# A nanobody against an Exiguobacterium group-specific protein

A phenylalanine set between an arginine and an aspartate marks this site on the group-specific protein from Exiguobacterium. Its loop leads into a helix, with a second, polar loop nearby. All structures and outcomes here were computed, so statements about binding are predictions, not measurements.

Target: MKLYIASRFDHTLTVRWLRDELRLRGHDLTYDWTMNDRAEDPEALRNIGLSEFEAVQQADAFVLVLPAGKSSHVELGVALATNRPIYLCMPDATYFTGPLASTFYHIGRTTPCFGTKEEWLTQIIADRSPEEQLTS

Starting nanobody: QVQLQESGGGLVQAGGSLRLSCAASGSTFNFYTLGWYRQAPGKLRELVAAIDSLGTTLYADSVKGRFTISRDNAKNTVYLQMNSLKAEDTAVYYCNARAREGGRNYEYWGQGTQVTVSS

Computed backbone of the complex, before any changes:
Amino acid sequence: MKLYIASRFDHTLTVRWLRDELRLRGHDLTYDWTMNDRAEDPEALRNIGLSEFEAVQQADAFVLVLPAGKSSHVELGVALATNRPIYLCMPDATYFTGPLASTFYHIGRTTPCFGTKEEWLTQIIADRSPEEQLTS
Amino acid sequence: QVQLQESGGGLVQAGGSLRLSCAASGSTFNFYTLGWYRQAPGKLRELVAAIDSLGTTLYADSVKGRFTISRDNAKNTVYLQMNSLKAEDTAVYYCNARAREGGRNYEYWGQGTQVTVSS
């Protein structure tokens, strides 16, 4: 399975942890934005944006680690529009139904995952394994 | 603009413990990945430990199990608890904070604090 994991830059260690644990289990990312160098000029920003936009569409599943920034929510919109399975990884339910939660968390093929990063990973792996066996 | 100030360094016997602190002024740590680096004379600066804003940690292999990084966002402070210290831990320890927003990198370093471990 190939995934796209979106979040804020200051969640880089958490996203890399998820990446590494998924890779140990035979999965990979469509794009790893945590490895991007800085980009400030319009051409570099365009190239990164095109890569991320394409990678979300090519993913078998989209993962959003909340709280997240504006660009991550644009990527959520791409995943929703392309009917990707979506995992919303959150510390607790206040991010899902609280006053700052997005209405877009409640549409599409979204699955809320609460708790620790280990609990998020466990739910993502369990959810994908049974479906993949049944559909092949 | 973030200004970082380390404290807690000093002289300690091998096997002993120290707790380093790094306080920020000028901005909050809420959106930063925080780290501790060290540099011994004539050597390259190396990562010791890092912690992101969700609490995920990373340690150099040489310090795993002995050192613990933590953060207190309310006090705008990052800590390094150093236990079972060895002579090879002797170095200047630097606090680091980094973020990226819209392609812009923000990175700040403290002035450093000396840790000396006597055998």

Numbering runs sequentially along each chain, without an antibody scheme, and swaps are always in the binder. Initially, the binder's CDR2 lay against target D10, H11, L13 and T14, its CDR1 touched target R8, and its CDR3 reached target F9 and R38.

## 1. N30->P and L54->F

N30 in CDR1 grazed target R8 and D10, while L54 in CDR2 packed against target H11 and T14. With both swaps in place, the binder was predicted to bind less well, and they were dropped. P30 brushed only D10, while F54 kept leucine's partners and added target V65, P67, P91 and W120. Wider contact did not ensure a better design, though either swap could have been responsible.

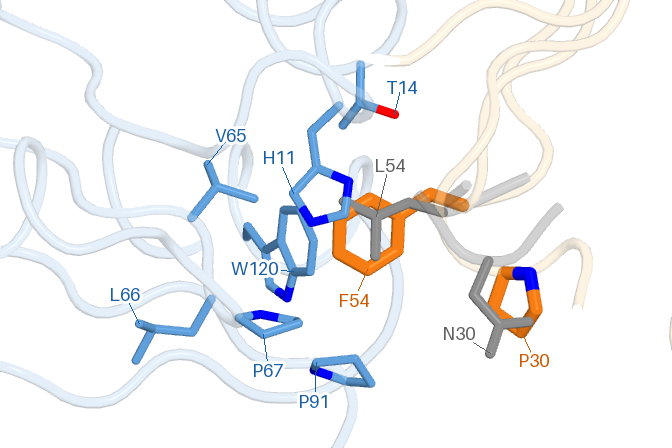
L54->F and N30->P near target H11, T14 and W120, with old side chains gray, new ones orange and target residues blue. Throughout, dashed lines are the polar contacts of just the one model drawn; only those that persist from model to model count as bonds in the text.

## 2. S53->G and R98->K

S53 in CDR2 hydrogen-bonded to target D10 and H11, and R98 in CDR3 skimmed target F9. Following these swaps, modelled binding was stronger, and both were carried forward. G53 retained only the backbone-to-backbone bond with D10, K98 still skimmed F9, and binder R104 gained packing against target E40. Serine's hydroxyl was apparently dispensable, but the credit cannot be divided.

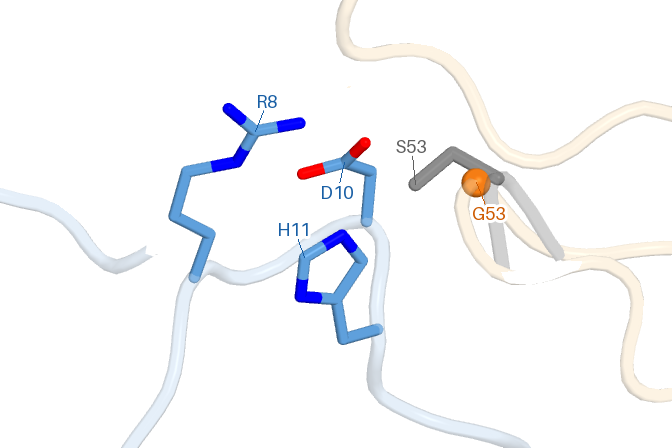
S53->G beside target R8, D10 and H11.

## 3. A99->E

A99 in CDR3 lightly touched target F9. The mutant's predicted binding was diminished, so alanine stayed. E99 found no steady partner, and although binder T33 gained contact with target L13, binder R100 lost a hydrogen bond to the backbone of target N36. A longer, charged side chain may have disturbed the loop.

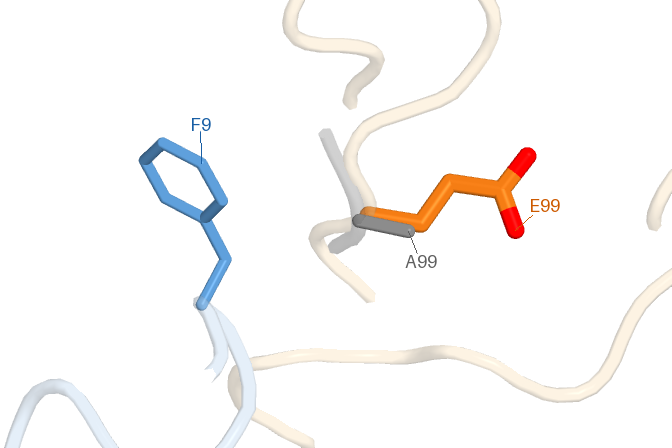
A99->E beside target F9.

## 4. D52->P and T56->I

In CDR2, D52 packed against target H11 and L13 and hydrogen-bonded to the backbone of L13 and T14, as well as T14's side chain. T56 lay against target L13, T14 and K117, also bonding to T14. Relative to the best design so far, the pair made the predicted interaction far weaker. No reliable pose emerged. Aspartate suits the exposed backbone amides at the start of a helix, and neither replacement side chain could form hydrogen bonds.

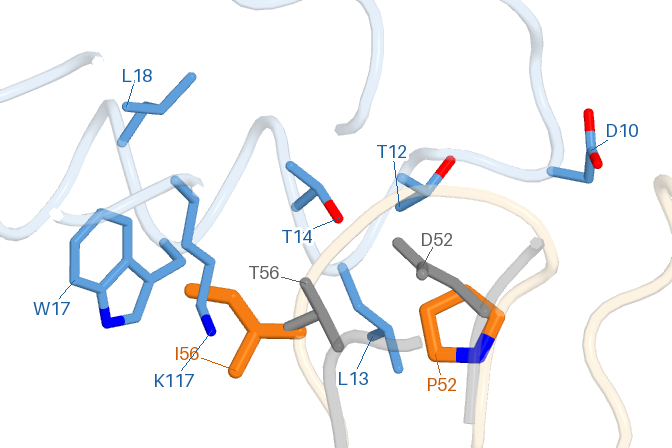
D52->P and T56->I overlaid on the earlier design's pose, near target L13, T14 and K117.

## 5. D52->G and G53->T

D52 bonded to the start of the target helix, and G53 to the backbone of target D10. With these replaced, the binder was expected to bind far worse, and the model could not place it confidently. Losing the carboxylate or crowding the turn with a branched threonine could each explain this.

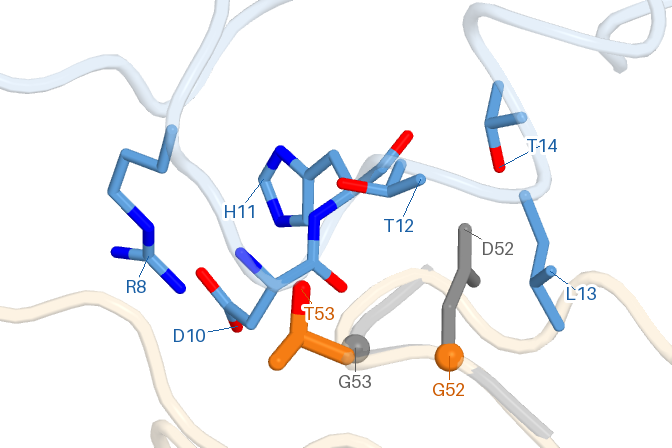
D52->G and G53->T overlaid on the earlier design's pose, near target D10, L13 and T14.

## 6. T56->I and N105->H

T56 hydrogen-bonded to target T14, and N105 in CDR3 rested against target R38. After the swaps, computed binding was much weaker, with no dependable pose. Isoleucine keeps threonine's branching but lacks its hydroxyl, a plausible cost, although the histidine may have contributed.

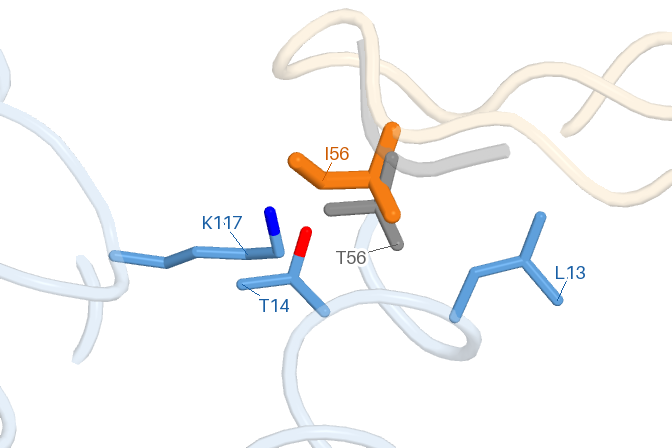
T56->I near target L13, T14 and K117.

## 7. N30->R and Y32->D

In CDR1, N30 now had no steady target contact, and Y32 grazed target D10. Predicted binding fell sharply in this mutant. R30 packed against target R8 and D10, bringing like charges together at R8. D32 met target F9 and D10 and hydrogen-bonded to target T12. Meanwhile, binder F31 lost target R8, and binder R100 lost its bond to target N36. Repulsion and those losses probably outweighed the gains.

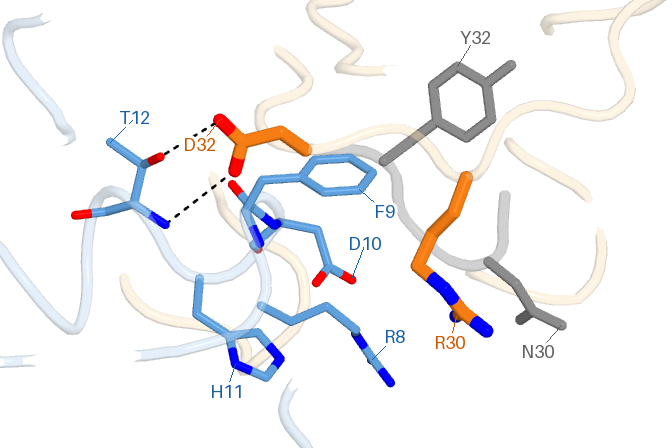
Y32->D and N30->R near target R8, F9, D10 and T12.

## 8. L54->R

L54 packed against target H11 and T14. Compared with the best design so far, arginine made the modelled interaction far weaker, leaving no trustworthy pose. This swap came alone, suggesting that a long, charged side chain is ill suited to a spot bordered by hydrophobic target residues.

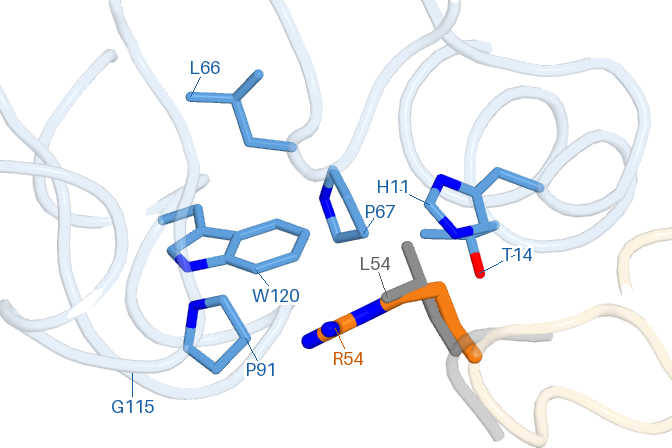
L54->R near target H11, T14, P67 and W120.

## 9. K98->G and N105->D

K98 skimmed target F9, and N105 lay against target R38. With both swaps, the binder was predicted to bind far worse. Those contacts persisted, but binder F31 lost its packing against target R8. Placing an acid beside R38 did not rescue the pair, and glycine may have loosened the base of CDR3.

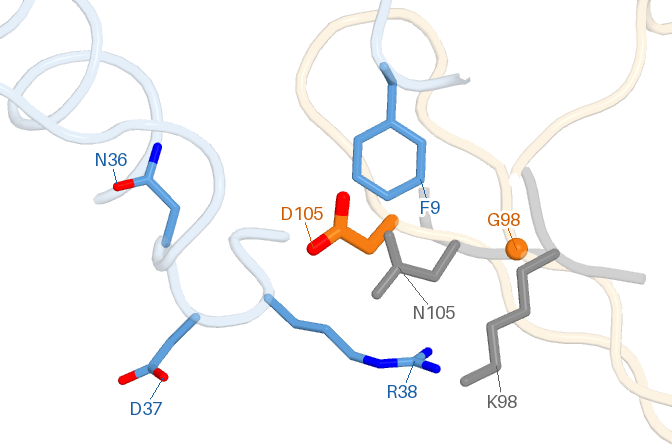
N105->D and K98->G near target F9 and R38.

## 10. I51->L and T56->N

I51 in CDR2 just reached target L13, while T56 packed against the target helix and bonded to T14. Following the swaps, expected binding was far weaker, and no convincing pose was found. Polarity alone may not replace threonine's shape, though the change at 51 could also have shifted CDR2.

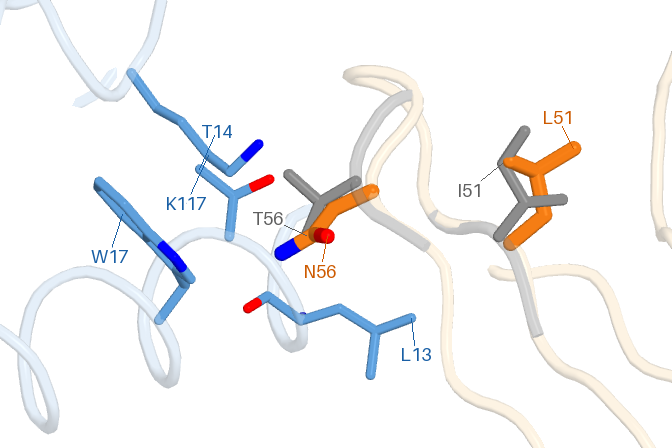
T56->N and I51->L near target L13, T14 and K117.

## 11. Y32->W and D52->Y

Y32 brushed target D10, and D52 bonded to target L13 and T14. The mutant's computed binding was greatly diminished, and its placement was uncertain. Both side chains grew, and tyrosine probably could not reproduce aspartate's compact hydrogen bonding.

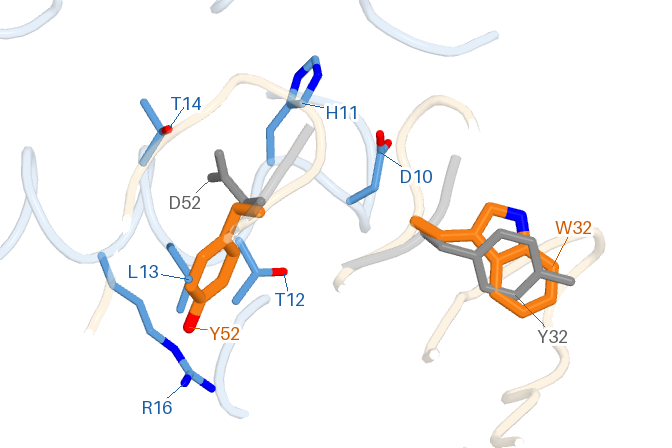
D52->Y and Y32->W overlaid on the earlier design's pose, near target D10, L13 and T14.

## 12. Y32->G

Y32 made only glancing contact with target D10. Against the best design so far, glycine weakened the predicted interaction. G32 still grazed D10, so the contacts do not explain the loss. Tyrosine may help to shape CDR1.

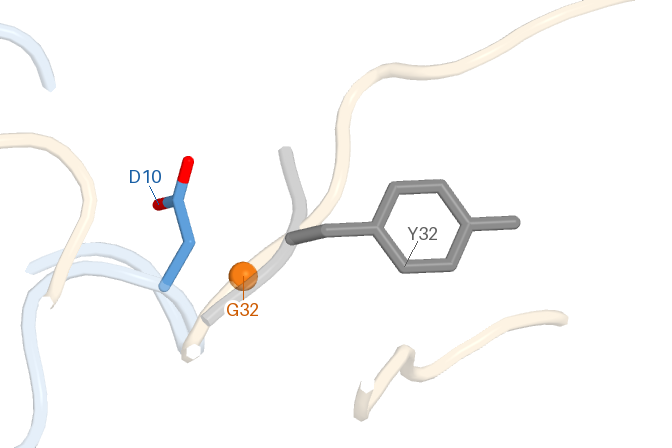
Y32->G beside target D10.

## 13. R100->H

R100 in CDR3 packed against target F9 and hydrogen-bonded to the backbone of target N36. With histidine there, the binder was modelled to bind far worse. H100 scarcely reached either residue. Arginine's length probably let it lie along the aromatic ring while donating a hydrogen bond beyond it.

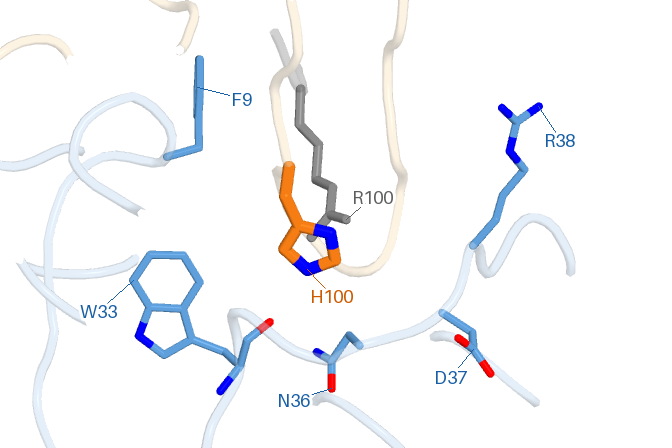
R100->H near target F9, W33 and N36.

## 14. L54->A and K98->T

L54 covered target H11 and T14, and K98 lightly touched target F9. After these swaps, predicted binding was much weaker, without a credible pose. Alanine may have been too small to supply leucine's packing, but its effect was not separated from threonine's.

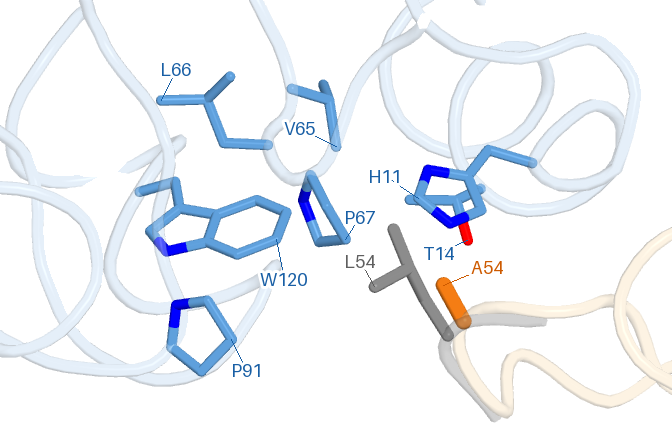
L54->A near target H11, T14 and W120.

## 15. L54->E and L58->M

L54 sat against target H11 and T14, while L58 in CDR2 now only grazed target L13. Expected binding dropped steeply, and the model settled on no reliable pose. As with arginine, a charge at 54 was the likelier culprit, though methionine was not tested alone.

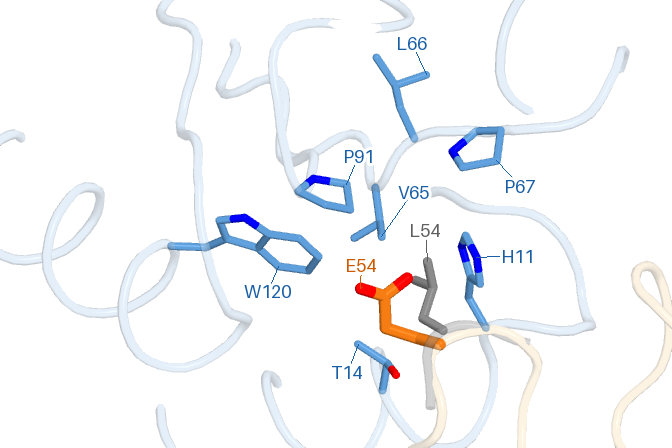
L54->E near target H11, T14, V65 and W120.

## 16. F29->L and A99->S

F29 in CDR1 had no steady target contact, and A99 brushed target F9. Relative to the best design so far, the pair made the predicted interaction stronger, and both swaps were kept. L29 remained out of steady contact and S99 still brushed F9, so the contacts offer no explanation and single out neither swap.

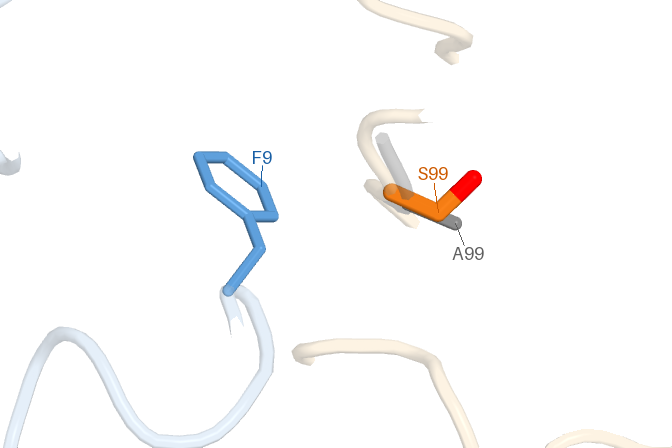
A99->S beside target F9.

## 17. T33->I

Binder T33 in CDR1 lightly touched target F9, D10 and L13. With isoleucine in place, the binder was predicted to bind better, and the swap was kept. I33 packed against F9 and D10. Its larger, nonpolar side chain probably filled space beside the phenylalanine ring while preserving threonine's branching.

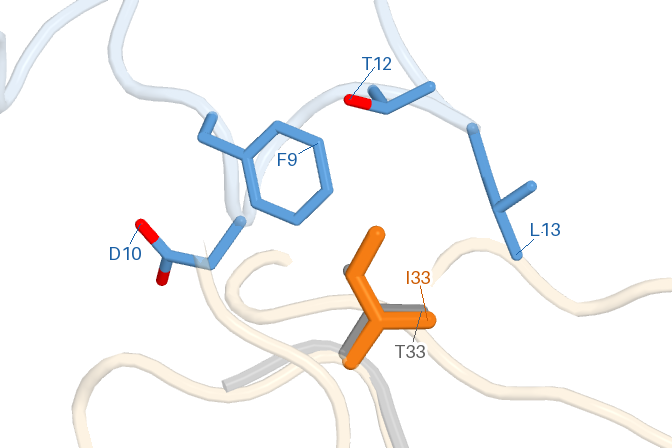
T33->I near target F9, D10 and L13.

## What this target wants from a binder

The best design combined F29->L, T33->I, S53->G, R98->K and A99->S. It had a confidently modelled interface and was predicted to bind far better than the starting nanobody.

Final nanobody: QVQLQESGGGLVQAGGSLRLSCAASGSTLNFYILGWYRQAPGKLRELVAAIDGLGTTLYADSVKGRFTISRDNAKNTVYLQMNSLKAEDTAVYYCNAKSREGGRNYEYWGQGTQVTVSS

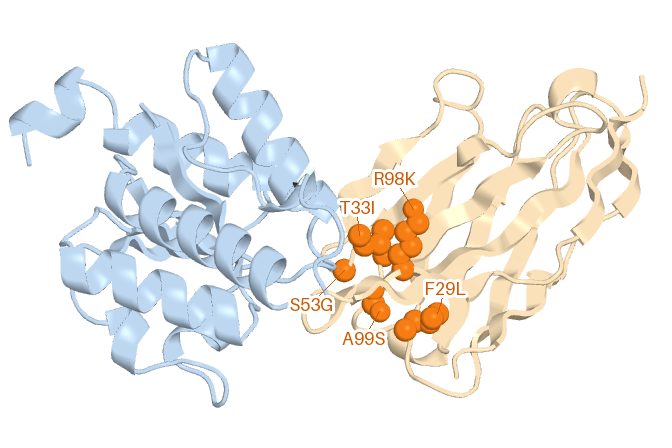
The final complex, with the target pale blue, the binder pale orange and side chains that differ from the start as orange spheres.

The predictions favor a CDR2 fitted closely to the start of the target helix. Binder D52 supplied a compact hydrogen-bond acceptor for target L13 and T14, G53 a backbone bond to target D10, L54 medium-sized hydrophobic packing against target H11 and T14, and T56 a small, branched side chain bonding to T14. Every variant altering 52, 54 or 56 fared worse, although only L54->R was tested alone.

Around target F9, the predictions favor a branched hydrophobe at binder position 33 and a long arginine at 100 that also reaches the backbone of target N36. Binder F31 against target R8, G103 bonded backbone to backbone with target A39, and R104 against target E40 completed the interface.

The computed results argue against charge at binder position 54, glutamate at 99, histidine at 100, removing the side chain at 32 and, less certainly, placing a positive charge near target R8. They favor keeping the existing hydrogen bonds of D52, T56 and R100 while tightening the nonpolar fit around target F9.